Scientist: The target is integration host factor subunit alpha from Hydrogenophaga sp. BPS33, possibly one domain of it: MVTFMDSLEVPSLTKAMVVEVLATRMDVNTRASGELVEAFFELIQERLCSGEDVKLVGFGHFDVRKKAARVGRNPRTGEAVLISPRQVVTFSASPTLKKRLASGRTTEPTSHTS

The starting minibinder is: MLSEKQRIIIIESILRYLTKALIFMANNKEEKITDDFAKELAKKIKKRNPDLAKYFSGSKSKKKFNEFEKEFKKLQ

Modelled complex:
Amino acid sequence: MVTFMDSLEVPSLTKAMVVEVLATRMDVNTRASGELVEAFFELIQERLCSGEDVKLVGFGHFDVRKKAARVGRNPRTGEAVLISPRQVVTFSASPTLKKRLASGRTTEPTSHTS
Amino acid sequence: MLSEKQRIIIIESILRYLTKALIFMANNKEEKITDDFAKELAKKIKKRNPDLAKYFSGSKSKKKFNEFEKEFKKLQ
Repeated sequence: MVTFMDSLEVPSLTKAMVVEVLATRMDVNTRASGELVEAFFELIQERLCSGEDVKLVGFGHFDVRKKAARVGRNPRTGEAVLISPRQVVTFSASPTLKKRLASGRTTEPTSHTS
Repeated sequence: MLSEKQRIIIIESILRYLTKALIFMANNKEEKITDDFAKELAKKIKKRNPDLAKYFSGSKSKKKFNEFEKEFKKLQ
């Protein structure tokens, strides 16, 4: 089974896009924006790596689940193989974020209507 | 695949957390930050780049971020 979240459509949201948009919105250069973005994601990563969930009010919840060791089969030989423990992270968007994504509302005046 | 508007909405959610952290860094004693993540983010930014933290502690930055917070509340 593939748990690749990337096995579907790849999100087109890259770190570079985030940095550039935030640089404009905060009126700072891209290096400064990059430092802020890196701090944000690094904190998320650090908490998840320590096995803690991350709840971001108005955005979503990153859940950490530990997958226990289990016995699998080597498809080449048929022999039992121990599959090591691992962590799986899932993300659930908050109701607020889901509502905004459905409605398309932003904080800036949109150029859509003009 | 995300539309451009969807990308902006997601980025604005990140901006909201950065805004909370930057308001906290401005050492605004009137502002109670109850979000543990935002407090930790402020500490991380100060540790990673003290000069940038100083830049965002100015009164112009505080006013801008307070305006962002007001706009985000309208979207709730």

Colleague: Every structure and outcome here comes from computational prediction, and none is confirmed by experiment.

Scientist: The first round makes the binder replacements R7I, S13Y, Y17L and L18I. What happens?

Colleague: All lie in helix 1. Beforehand, R7 touches target S12 and L13, S13 meets target F59, Y17 reaches target F40, L56 and the V57 backbone, and L18 meets target L36. The variant ranks about the same, so the start remains the running best. Y13 and I18 reach more of the target, while I7 and L17 give up hydrogen bonds. Gains and losses may cancel.

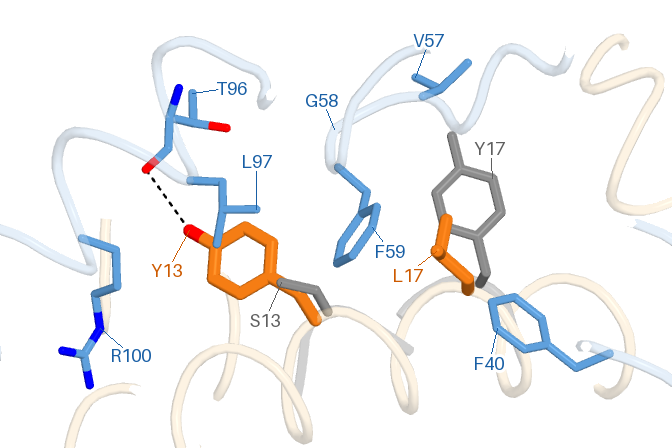
Y17L and S13Y near target F40, F59 and R100, with old side chains gray, new ones orange and target residues blue. Each close-up shows one of several predicted models, with close polar atoms joined by dashes; some don't hold up in repeat predictions, and the text doesn't count them.

Scientist: What about L15D, F56L, K64H and F72L?

Colleague: L15 lies against target L22, R25 and M26, and F56, in helix 3, against target V28 and L36. In helix 4, K64 grazes target R25 through D27 and F72 meets target T107. This set is expected to reduce affinity. D15 gains a salt bridge to target R25, but L56 loses target V28 and L72 has no steady partner. Charge beside a nonpolar patch and the removal of two rings could both contribute.

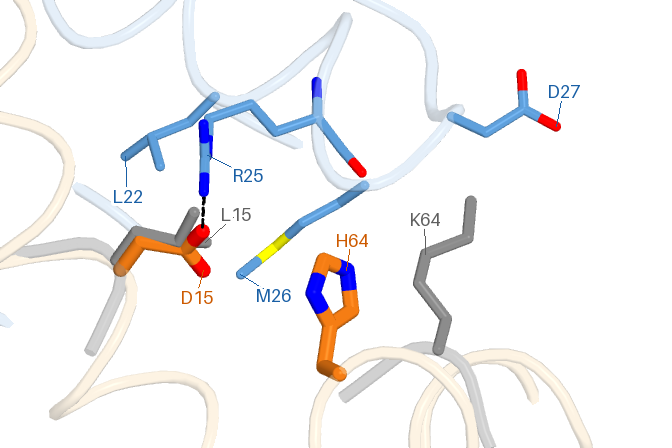
L15D and K64H beside target L22, R25, M26 and D27.

Scientist: And S13A with D35E?

Colleague: S13 rests on target F59, while D35, in a loop, brushes target V57. The pair ranks lower. Both new residues keep those partners, and although contacts shift along helix 1, they offer no clear explanation.

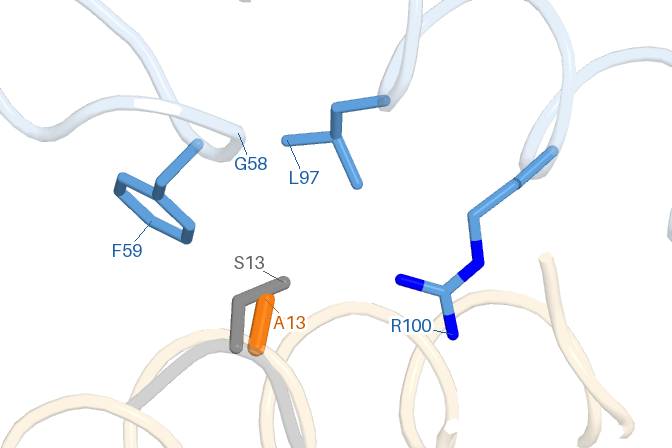
S13A near target G58, F59, L97 and R100.

Scientist: How do L15I and K54D fare?

Colleague: L15 touches target L22, R25 and M26, whereas K54, in helix 3, has no lasting contact. They are predicted to stabilize the complex, and both carry forward into the running best. I15 now sits against target V21 and L22, and binder T19 picks up target M26, though binder Y17 loses its hydrogen bond. Isoleucine's branched shape may suit this nonpolar patch, but its effect cannot be separated from K54D.

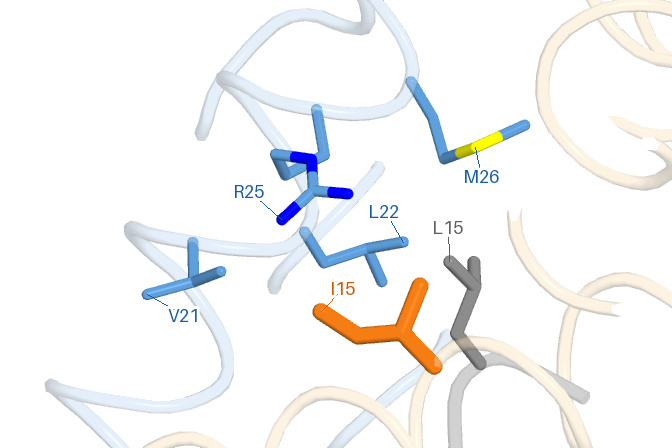
L15I beside target V21, L22, R25 and M26.

Scientist: On that background, what do Q6R, L52D, E71D and F72Y do?

Colleague: Q6 meets target L101, L52 in helix 3 meets target A32, and F72 lies against target T96 and R100. E71 has no steady partner. The result is inferior by the score. D52 stays beside target A32, and Y72 keeps only target R100. One plausible cost is taking a carboxylate partly out of water to face alanine.

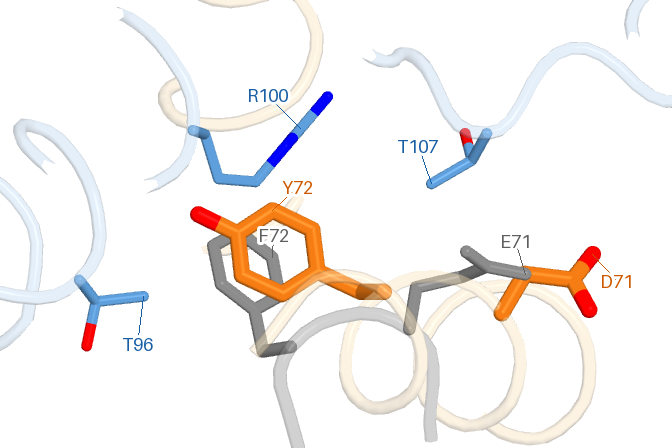
F72Y and E71D near target T96, R100 and T107.

Scientist: What comes of S13D with Y17F?

Colleague: S13 contacts target F59, and Y17 contacts target F40 and L56. This round ranks worse. D13 forms a salt bridge to target R100, and F17 keeps its partners and adds target V57. The bridge may not repay the cost of holding a charge against the target's F59 ring.

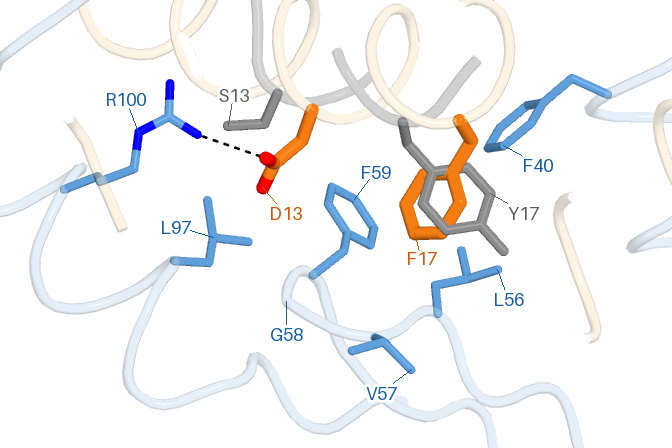
Y17F and S13D near target F40, L56, F59 and R100.

Scientist: Suppose S13D comes with N49R instead.

Colleague: S13 again starts beside target F59, and the loop residue N49 hydrogen-bonds to target E35. The combination is predicted to destabilize the complex. That is despite salt bridges from D13 to target R100 and from R49 to target E35. Charged groups must shed water to pair up, which may cancel the benefit.

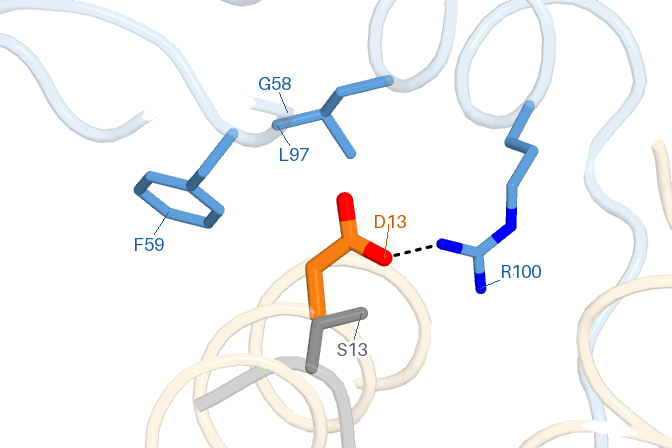
S13D beside target G58, F59, L97 and R100.

Scientist: And E4K together with S13D?

Colleague: E4, early in helix 1, has no regular target contact, and S13 has target F59. The variant ranks lower. K4 stays out of the interface, while D13 again bridges to target R100. This points more directly at the aspartate, although K4 could act indirectly.

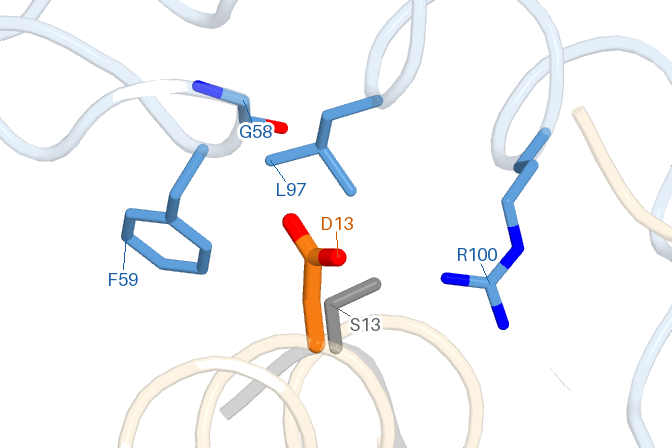
S13D with target F59, L97 and R100 nearby.

Scientist: The next round combines R7I, S13D, Y17H and A38Y. How does it compare?

Colleague: R7 skims target L13 and M17, S13 meets target F59, and Y17 meets target F40 and L56. A38, in helix 2, has no stable contact. This one ranks far worse. H17 hydrogen-bonds to the target V57 backbone but leaves target F40, and D13 has no salt bridge. An unpaired charge and poorer nonpolar coverage may add up, and the bulky Y38 could also matter.

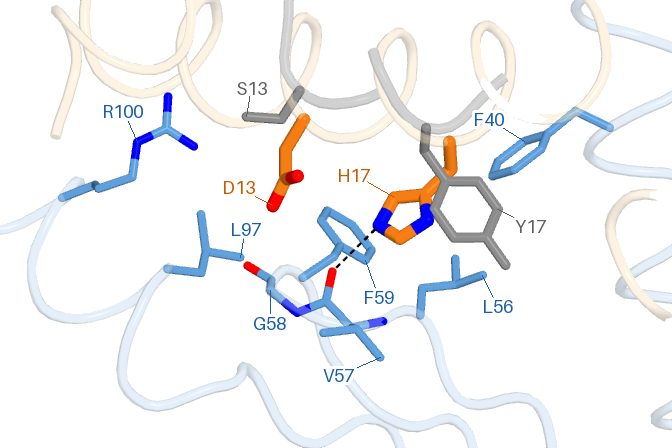
Y17H and S13D near target F40, L56, V57 and F59.

Scientist: What if Y17H is paired with N49R?

Colleague: Y17 covers target F40 and L56, and N49 bonds to target E35. The replacements are expected to reduce affinity. H17 keeps both partners and bonds to the target V57 backbone, while R49 forms a salt bridge to target E35. However, binder I10 loses target F59 and binder D35 loses target V57, so the polar gains may not cover losses elsewhere.

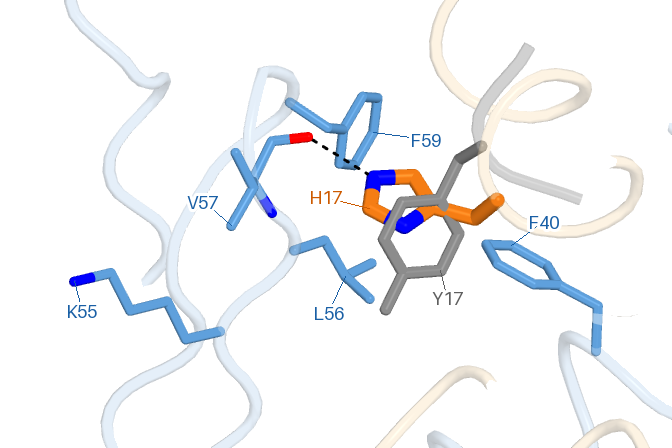
Y17H beside target F40, L56, V57 and F59.

Scientist: In helix 2, what about K44Y and I45F?

Colleague: K44 touches target A39 and forms salt bridges with target E42 and E46. I45 touches target L36. By the score, the pair is inferior. Y44 hydrogen-bonds to target E42, but both bridges disappear, and F45 extends to target E35. This acidic stretch probably prefers a positive side chain to added aromatic bulk.

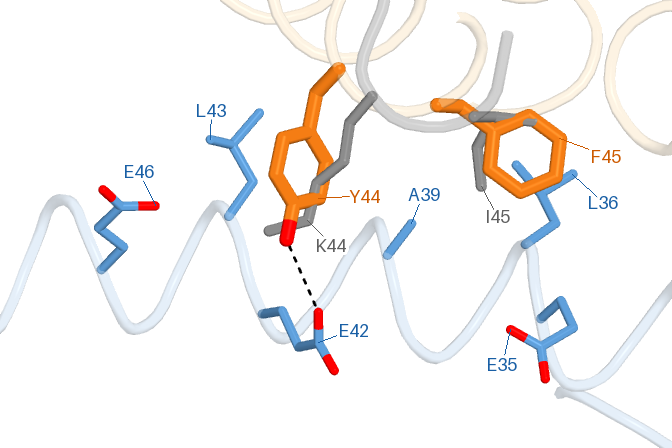
K44Y and I45F near target E35, L36, E42 and E46.

Scientist: How about R7L, L52V, F56H and E71W?

Colleague: R7 lightly contacts target L13 and M17, L52 meets target A32, F56 grazes target M26, and E71 has no steady partner. The design ranks much lower. L7, V52 and W71 all add contacts, but H56 has none that last, binder T19 and K64 lose target M26, and binder F72 loses target R100. A polar histidine may unsettle the cluster around that methionine.

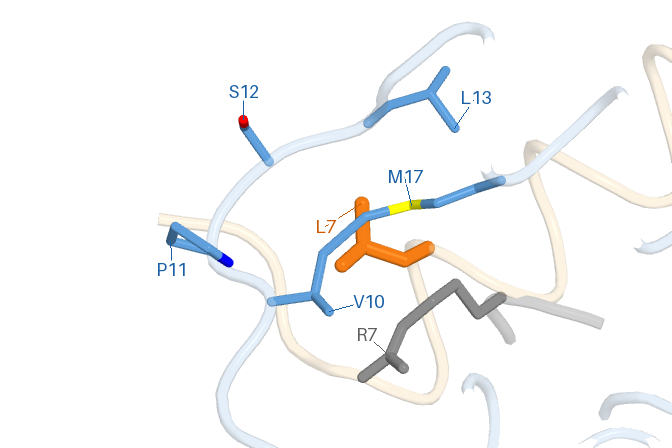
R7L near target S12, L13 and M17.

Scientist: What do R48Q and F72H give?

Colleague: R48, in helix 2, forms a salt bridge with target E42, and F72 rests against target T96 and R100. The variant is far inferior by the score. It cannot be placed reliably on the target, so its new contacts are unknown. It may have lost two separate anchors at once.

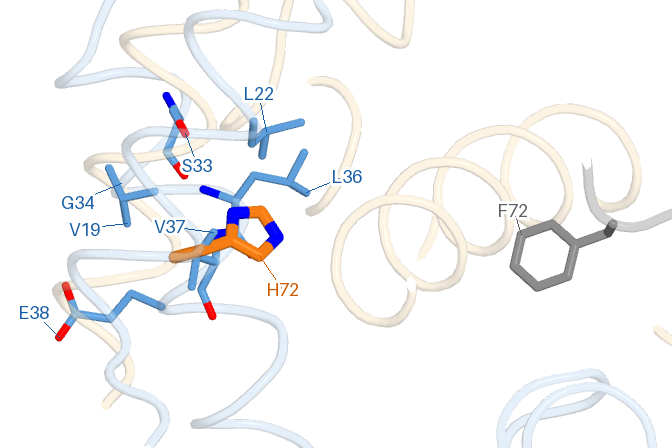
F72H, with the variant laid onto the earlier design's pose, shown with target L22, L36, V37 and E38.

Scientist: And Y17M with S61Y?

Colleague: Y17 lies on target F40 and L56, and S61, in helix 4, just reaches target M26. Together they are predicted to destabilize the complex. M17 adds target F59, and Y61 meets target V28 and bonds to the target D27 backbone. Binder Y55 loses a hydrogen bond to the target M26 backbone, but the contacts do not readily explain the result.

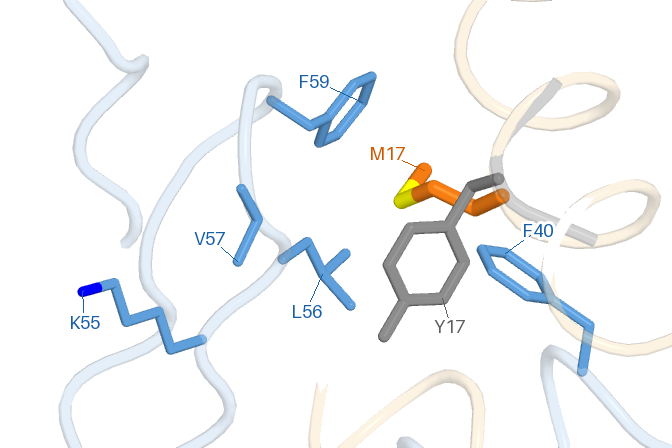
Y17M near target F40, L56 and F59.

Scientist: What follows from L2Q, R16A, D35V and F37W?

Colleague: L2 and R16 have no lasting contacts. D35 hydrogen-bonds to the target V57 backbone, and F37, in helix 2, nestles among target F40, L43, I44, V54 and L56. The set ranks worse. W37 keeps the same neighbours, while V35 loses its hold. The missing hydrogen bond or a tight fit for tryptophan could be responsible.

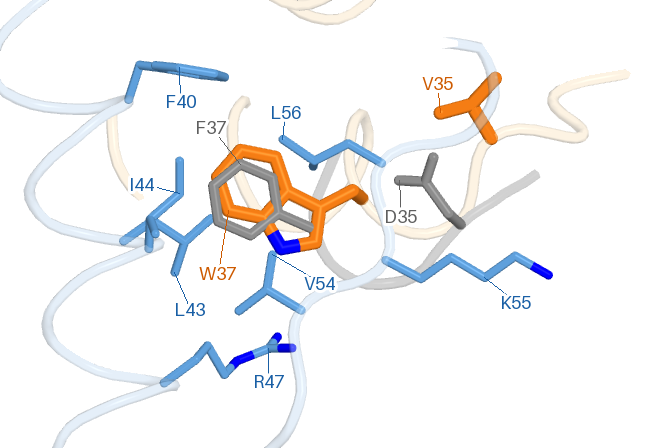
F37W and D35V near target F40, L43, I44, V54 and L56.

Scientist: How do E12F, S13G, T19V and S61A fare?

Colleague: E12, in helix 1, forms salt bridges with target R25 and R100, and S13 meets target F59. T19 touches target M26, which S61 only brushes. This round is expected to enhance affinity, and all four replacements join the running best. F12 trades the bridges for contact with target V21, G13 only grazes target F59, and V19 and A61 stay by target M26. Binder I15 also gains target V18. A more nonpolar helix face may seat better, though no replacement can be credited alone.

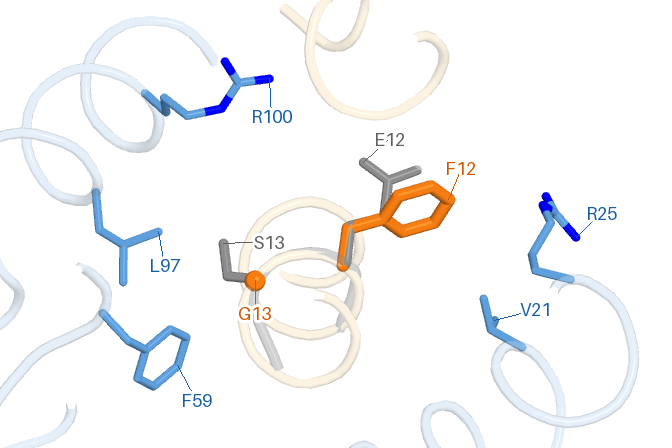
E12F and S13G near target V21, R25, F59 and R100.

Scientist: Which design is best overall?

Colleague: The one carrying E12F, S13G, L15I, T19V, K54D and S61A. It ranks far higher than the start, and its interface is predicted with confidence: MLSEKQRIIIIFGIIRYLVKALIFMANNKEEKITDDFAKELAKKIKKRNPDLADYFSGSKAKKKFNEFEKEFKKLQ

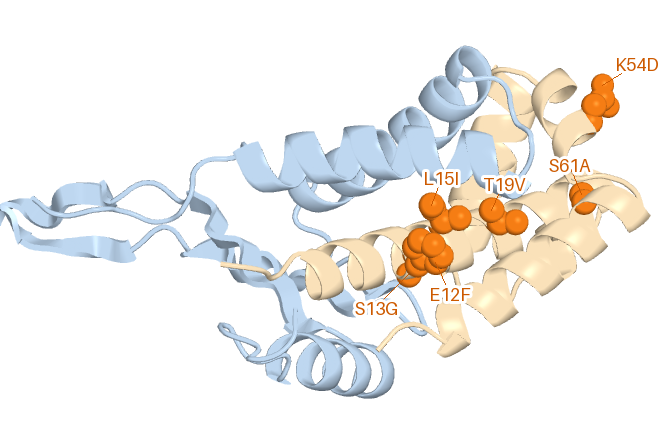
The whole final complex, with the target pale blue, the binder pale orange and side chains that differ from the start as orange spheres.

Scientist: So what does this target want from a binder?

Colleague: The predictions favor a broad nonpolar face on helix 1. Binder I11, F12 and I15 cover the patch around target V18, V21 and L22, while I10 and I14 meet target F59, Y17 meets target F40 and L56, and V19 meets target M26. From helix 2, binder F37 and L41 add hydrophobic bulk around target F40 and L43. Binder L52 and F56 do the same near target L36.

Around that core, they favor keeping positive side chains at binder 44 and 48 for the target's acidic E42 and E46 stretch, aspartate at binder 35 for the target V57 backbone, and phenylalanine at binder 72 beside target R100.

They disfavor aspartate at binder 13, where every variant carrying it ranks lower, and more tentatively aspartate at 15 or 52 and histidine at 17, 56 or 72. Because the replacements come in groups, these preferences are inferences. Overall, the predictions favor well-fitted nonpolar contact over extra salt bridges.